# Side-chain changes in a minibinder against a pentapeptide repeat protein

The target was a pentapeptide repeat-containing protein from *Chitinophaga solisilvae*, possibly a single domain of it. The site lay in the helices and loops at the C-terminal end of the sequence studied.

Target sequence: MFSPDESYEHQEFKQLTLDGTIISGCEFFACTFYKCSFKECVFTECMFEKCTFEDCDLSLIQLQRTGLVRVTIKNSKAIGVAWSNAKDAFSVAFHDTRLSFGTFSGKNLKQGIFLQCQADEVDFSDCNLSQSDFRGTDLSAARFVNCDLTQANFVGATRYHLIAAENKLRKAKFSLPEAVSLLYELGIEIAE

Starting minibinder: MKITLTREELDEKLDAWAEEHLDLDDPEGRALVKALRSVVRASRPGEDPHEVFLRKMAEARARQ

In silico complex, binder last:
Amino acid sequence: MFSPDESYEHQEFKQLTLDGTIISGCEFFACTFYKCSFKECVFTECMFEKCTFEDCDLSLIQLQRTGLVRVTIKNSKAIGVAWSNAKDAFSVAFHDTRLSFGTFSGKNLKQGIFLQCQADEVDFSDCNLSQSDFRGTDLSAARFVNCDLTQANFVGATRYHLIAAENKLRKAKFSLPEAVSLLYELGIEIAE
Amino acid sequence: MKITLTREELDEKLDAWAEEHLDLDDPEGRALVKALRSVVRASRPGEDPHEVFLRKMAEARARQ
């Protein structure tokens, strides 16, 4: 249990279950969370810097005036999270993590890391995703509208539907076979 | 009303699209355009481009 307004540095927290609790005013620097459950937690006025979450459940957390800087989340679940509500200084790398039904809408995610994730039905609308890395990520029904995807890496990503007229795709990288889906925008209708 | 395009018009649309959005100075980008053009040229009305690609790959493997 985290006391309000406490600071924690270089600590490892294992197998905590804090589902549905309110965590207020806490600062975490270089902390590791391993096999912890924070389902439906409310983080208010918190700061996470250089923290790692591994094998955690962060689904349905609420982020109120909470910062996440140089955070790594791996082998975790974070279903239905509104990352858009985190403080603007946002730097989180996602590895092997389920992000389904979340939103990053309006975030600056330049050089964002989304490696080997399940990002079905994630809303990326209005994001700066230039030079982001989506390698190996499942993007089924993910929304990309008004995004800067310049030089973004989609090699090995699956089930995306990207419309160049709605996004900046210049120099983005793609791999076959999935890249053929880019043809949908061209409206392939051939006269007989 | 949708406008139905000839294969030649689709090739031109693909070329313009690729010039605008892909890195054609990169050999991998040029290879991607070549593969996409093959799909366009083999497509039938309403056919899923992914299925066309798999068909083209199967045909190429059978010729080796």

All structures were modelled, and the effects on binding were computed estimates that no experiment has tested. Each variant was made from the working design, the best up to that point, and compared with it. Residues numbered up to 64 belong to the binder, and all higher numbers to the target.

## 1. Valine in place of His21

The first variant had valine in place of His21, in the binder's first helix. The starting design had no reliable modelled position on the target, so the histidine had no assignable contacts. The variant looked like a better binder in the prediction and became the working design. Val21 packed against Leu169, and its backbone hydrogen-bonded to that of Lys171. A compact nonpolar side chain probably suited the leucine and let the two backbones approach.

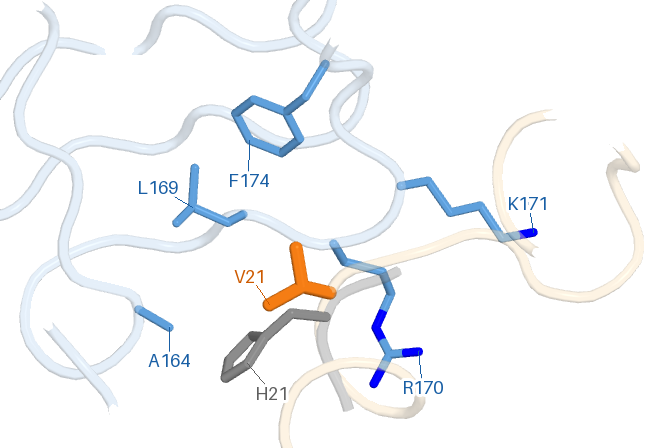
Valine (new, orange) in place of His21 (old, gray), with target residues in blue, including Leu169, Lys171 and Phe174. Dashes in these pictures mark polar contacts in a single prediction; the text counts only contacts that most of the models share.

## 2. Methionine in place of Leu10, glutamate in place of Lys13

Both mutations lay in the first helix, where Leu10 packed against Ile188, and Lys13 lay against Leu186 and hydrogen-bonded to its backbone. The predicted interface was less stable, and the pair was dropped. Met10 reached both Ile188 and Ile190, but Glu13 made no lasting contact. Glutamate is shorter than lysine and cannot donate a hydrogen bond, which may have mattered, although neither mutation was tested alone.

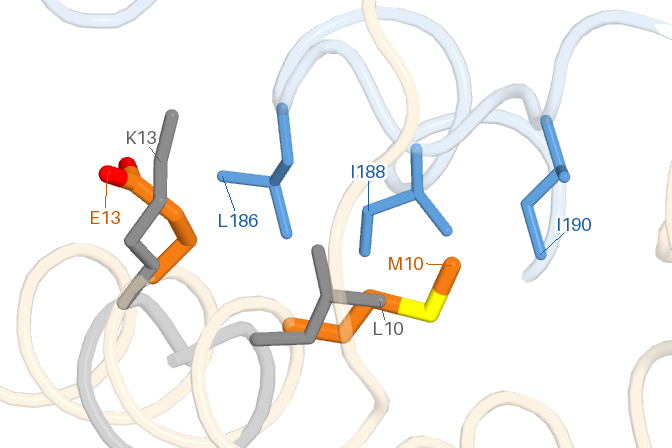
Methionine in place of Leu10 and glutamate in place of Lys13, with target Leu186, Ile188 and Ile190.

## 3. Proline in place of Gly46

Gly46, in the loop before the third helix, only grazed Ile190. With proline introduced here, the models showed looser binding, and the glycine was retained. The variant could not be placed reliably on the target. Proline forbids many backbone angles open to glycine and may have distorted the loop.

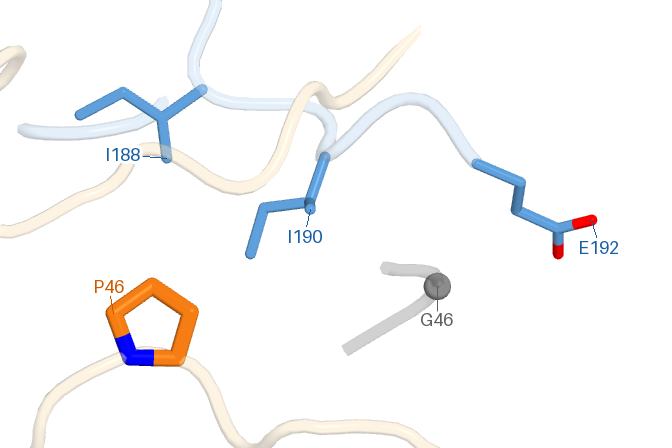
Proline in place of Gly46, overlaid on the earlier pose, with target Ile188, Ile190 and Glu192.

## 4. Arginine in place of Lys2

Lys2, in the N-terminal tail, lay against Glu189 and formed a salt bridge with it. The arginine variant was predicted to bind about as well as the working design, which stayed unchanged. Arg2 kept the positive charge but only brushed Glu189, suggesting that this salt bridge contributed little.

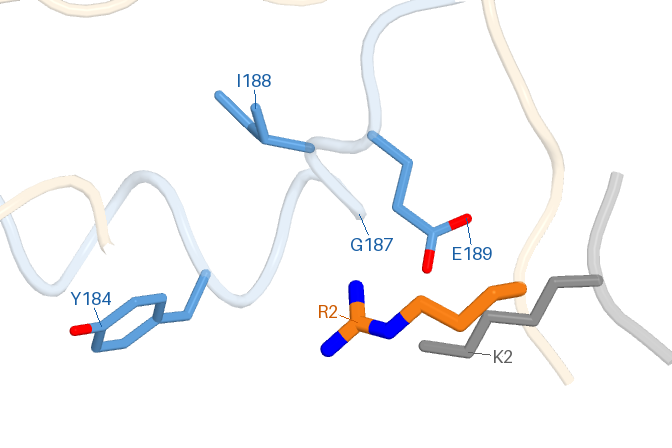
Arginine in place of Lys2, with target Tyr184, Ile188 and Glu189.

## 5. Tyrosine in place of Pro45

Pro45, in the loop before the third helix, rested on Ile190 and Glu192. The tyrosine variant looked like a far worse binder in the models and was discarded. It had no well-defined binding position. The small, rigid proline may have both shaped the loop and fitted the target's tail in a way that a large aromatic ring could not.

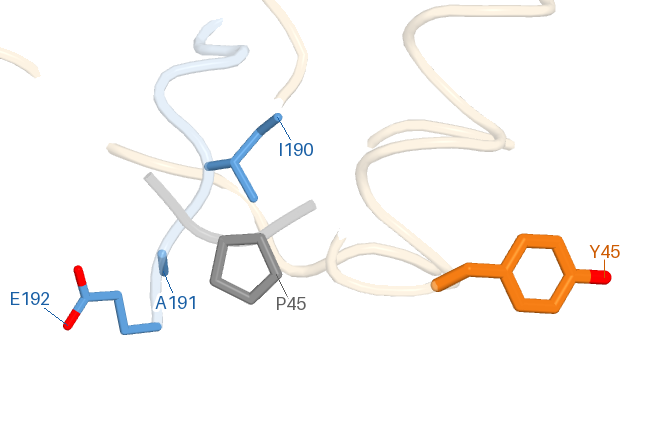
Tyrosine in place of Pro45, overlaid on the earlier pose, with target Ile190, Ala191 and Glu192.

## 6. Phenylalanine in place of Leu5, lysine in place of Glu20

Leu5, in the tail, had no persistent target contact, and Glu20, in the first helix, just reached Arg170. With both mutations the modelled interface was about as stable as before, and neither was kept. Phe5 skimmed Leu186, Gly187 and Ile190, while Lys20 skimmed Ala164, Ala165 and Arg170. Such glancing contacts presumably added little. Lys13 also lost its hydrogen bond to Leu186, with no net penalty.

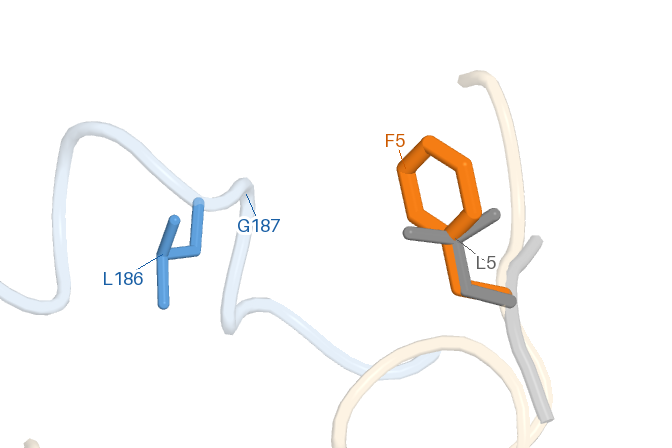
Phenylalanine in place of Leu5, with target Leu186 and Gly187.

## 7. Phenylalanine in place of Leu32, tyrosine in place of Asp48

Leu32, in the second helix, packed against Phe174, Leu176 and Ala179. Asp48, just before the third helix, lay against Tyr184 and hydrogen-bonded to it. Introducing the two aromatic residues gave much looser predicted binding, and both were rejected. No dependable bound arrangement remained. Phe32 may have crowded a patch that leucine already filled, or Tyr48 may have spoiled the pairing with Tyr184; the variant could not distinguish these causes.

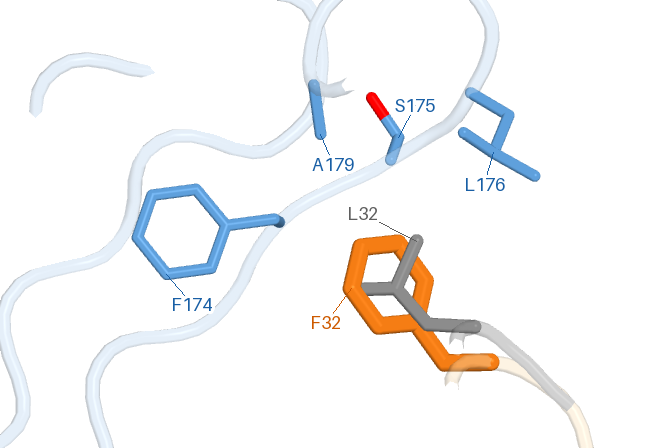
Phenylalanine in place of Leu32, with target Phe174, Leu176 and Ala179.

## 8. Methionine in place of Thr4

Thr4, in the tail, packed against Ala191. The methionine variant was expected to bind about as well as the working design and was not adopted. Met4 made only a marginal contact with Glu189, and the hydrogen bond from Lys13 to Leu186 again disappeared. Neither that bond nor the Ala191 contact seemed essential.

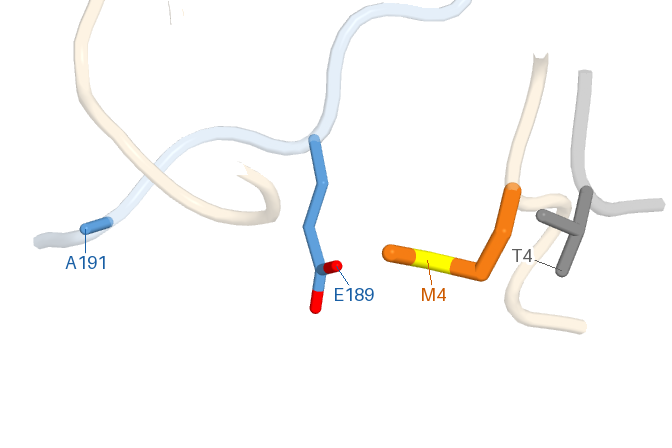
Methionine in place of Thr4, with target Glu189 and Ala191.

## 9. Asparagine in place of Leu14

Leu14, in the first helix, lightly touched Leu183 and Leu186. The asparagine variant was predicted to be a far worse binder, so the leucine stayed. The models no longer settled on a binding position. Such light contacts hardly explained the loss; leucine may instead have supported the binder's own fold, since asparagine is polar and a poor helix former.

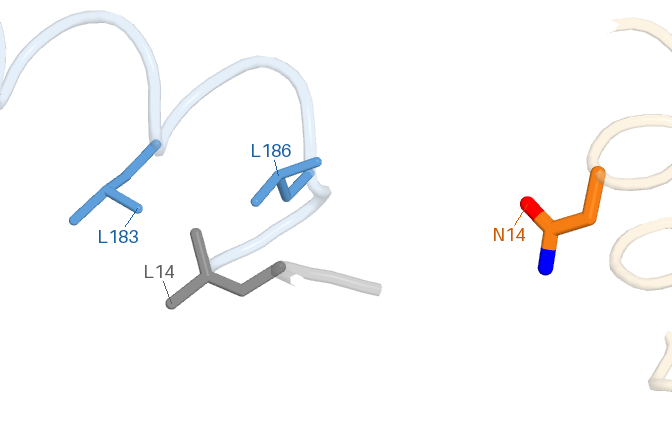
Asparagine in place of Leu14, overlaid on the earlier pose, with target Leu183 and Leu186.

## 10. Leucine in place of Trp17

Trp17, in the first helix, packed against Leu182 and Leu186 and hydrogen-bonded to Glu185. With leucine here the predicted interface was more stable, and this variant became the working design. Leu17 kept both leucine contacts without the hydrogen bond, and Val21 now reached Phe174. Elsewhere, Leu10 left Ile188, Ser43 stopped packing on Ile190, and Lys13 lost its bond to Leu186. The smaller side chain may have let the helix sit better near Phe174, outweighing these losses.

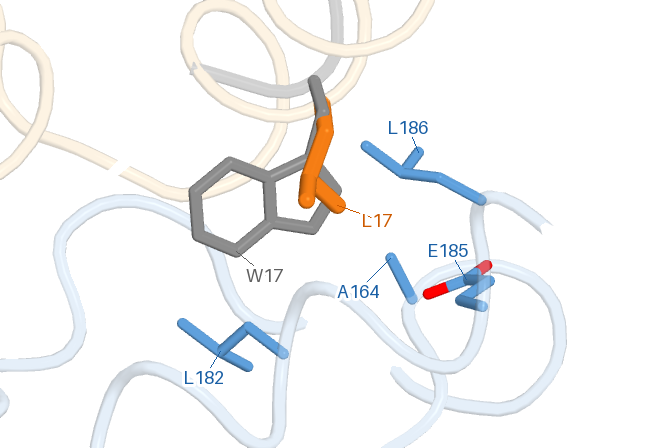
Leucine in place of Trp17, with target Leu182, Glu185 and Leu186.

## 11. Valine in place of Pro49

Pro49, at the start of the third helix, packed against Leu183 and Tyr184. Introducing valine loosened the modelled binding, and the variant was set aside. Val49 touched Leu183 but no longer Tyr184, a loss that probably accounted for the result in this design.

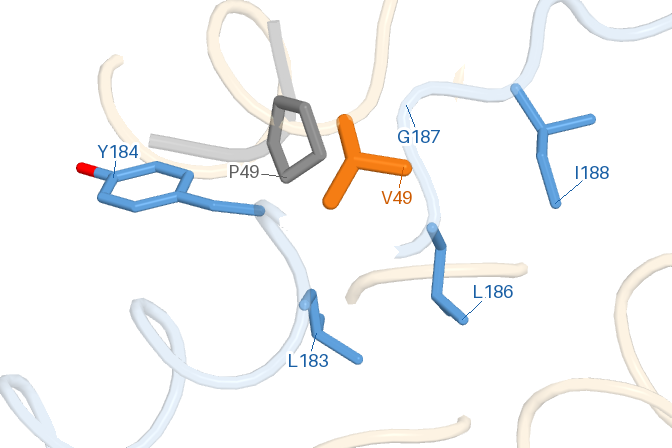
Valine in place of Pro49, with the old binder overlaid on the new pose, beside target Leu183 and Tyr184.

## 12. Lysine in place of Arg7

Arg7, early in the first helix, had no consistent target contact. The lysine variant was predicted to bind about as well as the working design, and the arginine was kept. Lys7 also failed to engage the target, so the exchange of positive side chains apparently altered little.

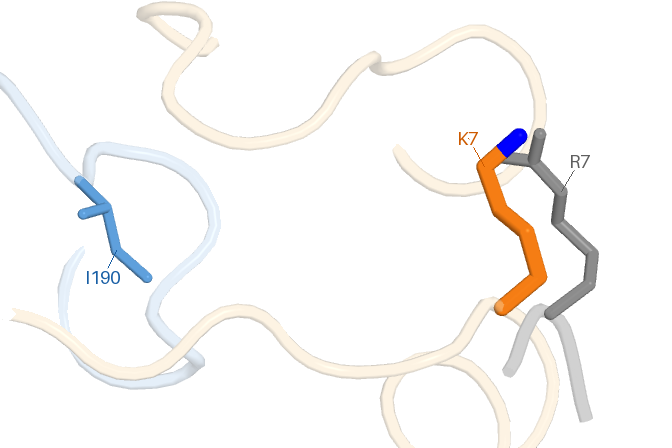
Lysine in place of Arg7, with target Ile190.

## 13. Tyrosine in place of Lys13, phenylalanine in place of Val39

Lys13 still lay against Leu186, and Val39, in the second helix, packed against Leu183. The doubly aromatic variant looked like a far worse binder in the prediction and was abandoned. Its position on the target was unresolved. Either ring could have been too bulky against the target's helix, but neither was examined separately.

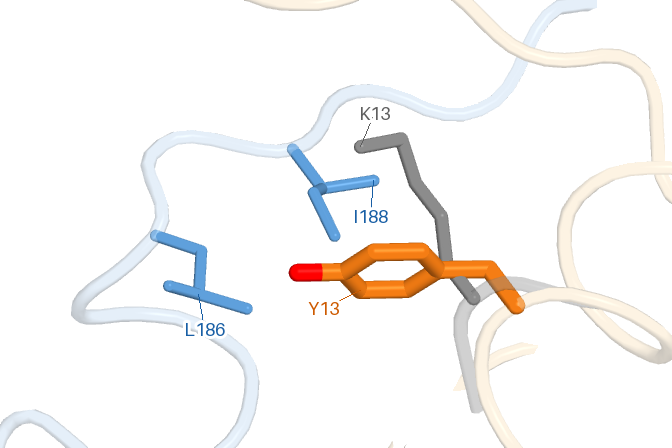
Tyrosine in place of Lys13, with target Leu186 and Ile188.

## 14. Glutamine in place of Leu5

In the working design, Leu5 now grazed Leu186. With glutamine here the computed interface was more stable, and the mutation was carried forward. Gln5 hydrogen-bonded to the backbone of Leu186, Gly187 and Glu189. Leu10 also regained Ile188, and Val21 added a backbone hydrogen bond to Ala172. Glutamine's amide can both donate and accept hydrogen bonds, which probably suited the exposed backbone at the end of the target's helix better than leucine or the phenylalanine of variant 6.

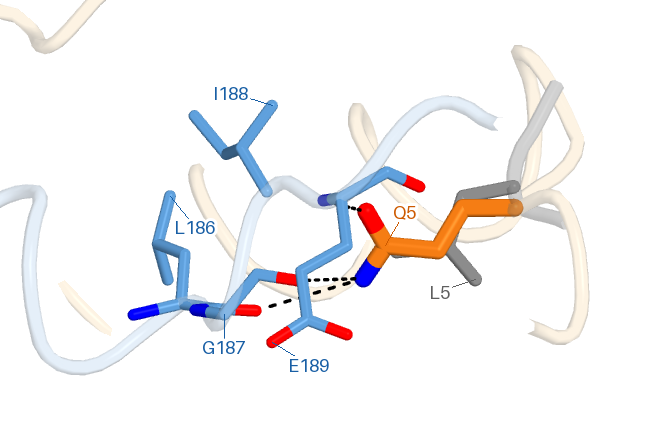
Glutamine in place of Leu5, with target Leu186, Gly187 and Glu189.

## 15. Aspartate in place of Ser38

Ser38, in the second helix, made no sustained contact with the target. Introducing aspartate left predicted binding steady, and the working design stood. Asp38 likewise stayed clear of the target, so its charge probably had little bearing on the interface.

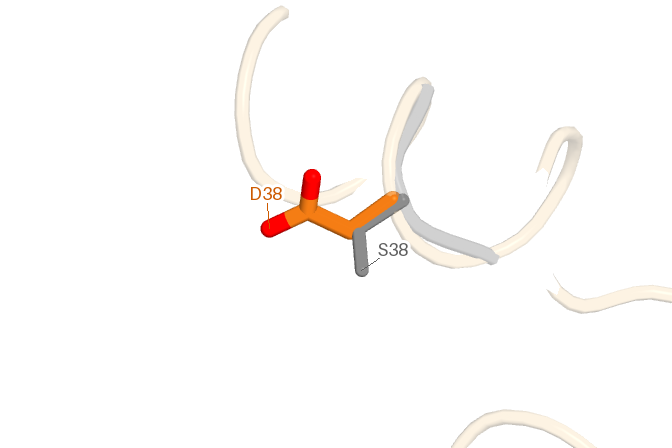
Aspartate in place of Ser38, with no target residue near enough to be drawn.

## 16. Aspartate in place of Ser43

Ser43, in the loop after the second helix, lightly contacted Ile188 and Ile190. The aspartate variant was expected to bind far less avidly than the working design and was discarded. No convincing complex emerged. Unlike position 38, this position lay beside nonpolar target side chains, where a carboxylate would probably lose water without gaining a partner.

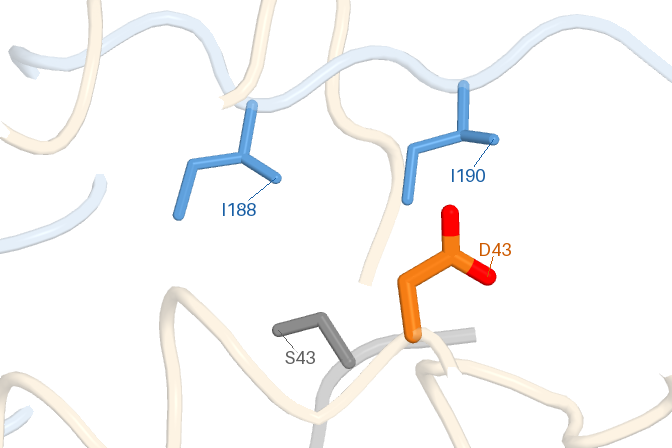
Aspartate in place of Ser43, overlaid on the earlier pose, with target Ile188 and Ile190.

## 17. Valine in place of Pro49, tyrosine in place of Phe53

Both mutations lay in the third helix, where Pro49 packed against Leu183 and Tyr184, and Phe53 against Leu176, Pro177 and Val180. The variant looked like a better binder in the models, and both mutations were kept. Val49 now held Leu183 and Tyr184 and also reached Val180, while Tyr53 retained the phenylalanine's partners. Valine alone had fared worse in variant 11, so Tyr53, or the Gln5 acquired since, may have helped it to seat differently. Tyr53 was never tested alone and could not be given sole credit.

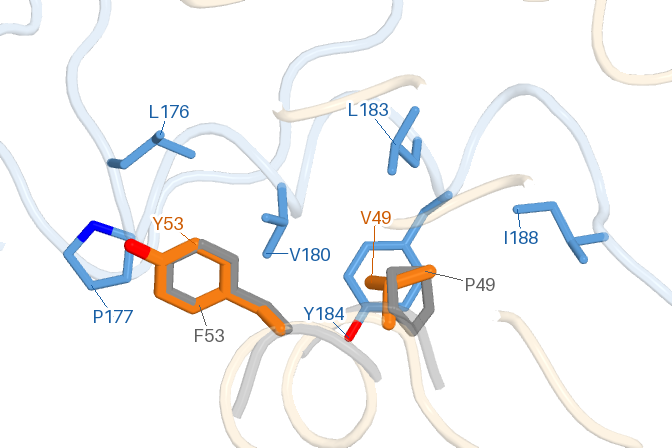
Valine in place of Pro49 and tyrosine in place of Phe53, with target Leu176, Pro177, Val180, Leu183 and Tyr184.

## What the predictions favored

Variant 17 was the best design overall, carrying Gln5, Leu17, Val21, Val49 and Tyr53. It was predicted to bind far better than the starting design, with a confidently modelled interface.

Final sequence: MKITQTREELDEKLDALAEEVLDLDDPEGRALVKALRSVVRASRPGEDVHEVYLRKMAEARARQ

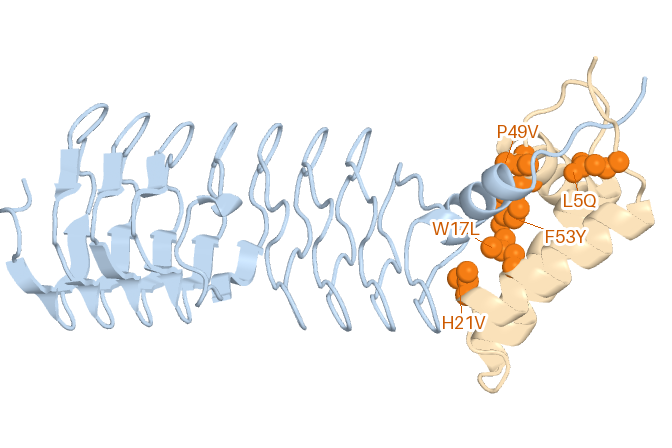
The whole final complex, with the target in pale blue, the binder in pale orange and side chains differing from the start as orange spheres.

The predictions favored moderately sized aliphatic side chains over the target's nonpolar surface. The binder's Leu17 covered Leu182 and Leu186, Val21 covered Leu169 and Phe174, and Leu32 met Phe174, Leu176 and Ala179. Leu36, Val39, Val40 and Val49 gathered around Leu183. An aromatic ring was accommodated at position 53, against Leu176, Pro177 and Val180, while Asp48 and His50 hydrogen-bonded to Tyr184.

At the edges of this surface, the models favored hydrogen bonds to the target's backbone, from the main chain of Val21 to Lys171 and Ala172, and from Gln5 to Leu186, Gly187 and Glu189. Positions 2, 4, 7 and 38 tolerated the substitutions tried.

The predictions argued against a negative charge at position 43, a polar replacement for Leu14, and disturbing Pro45 or Gly46. They also counselled caution with added aromatic bulk at positions 13, 32, 39 and 48, although those mutations were tested only in pairs.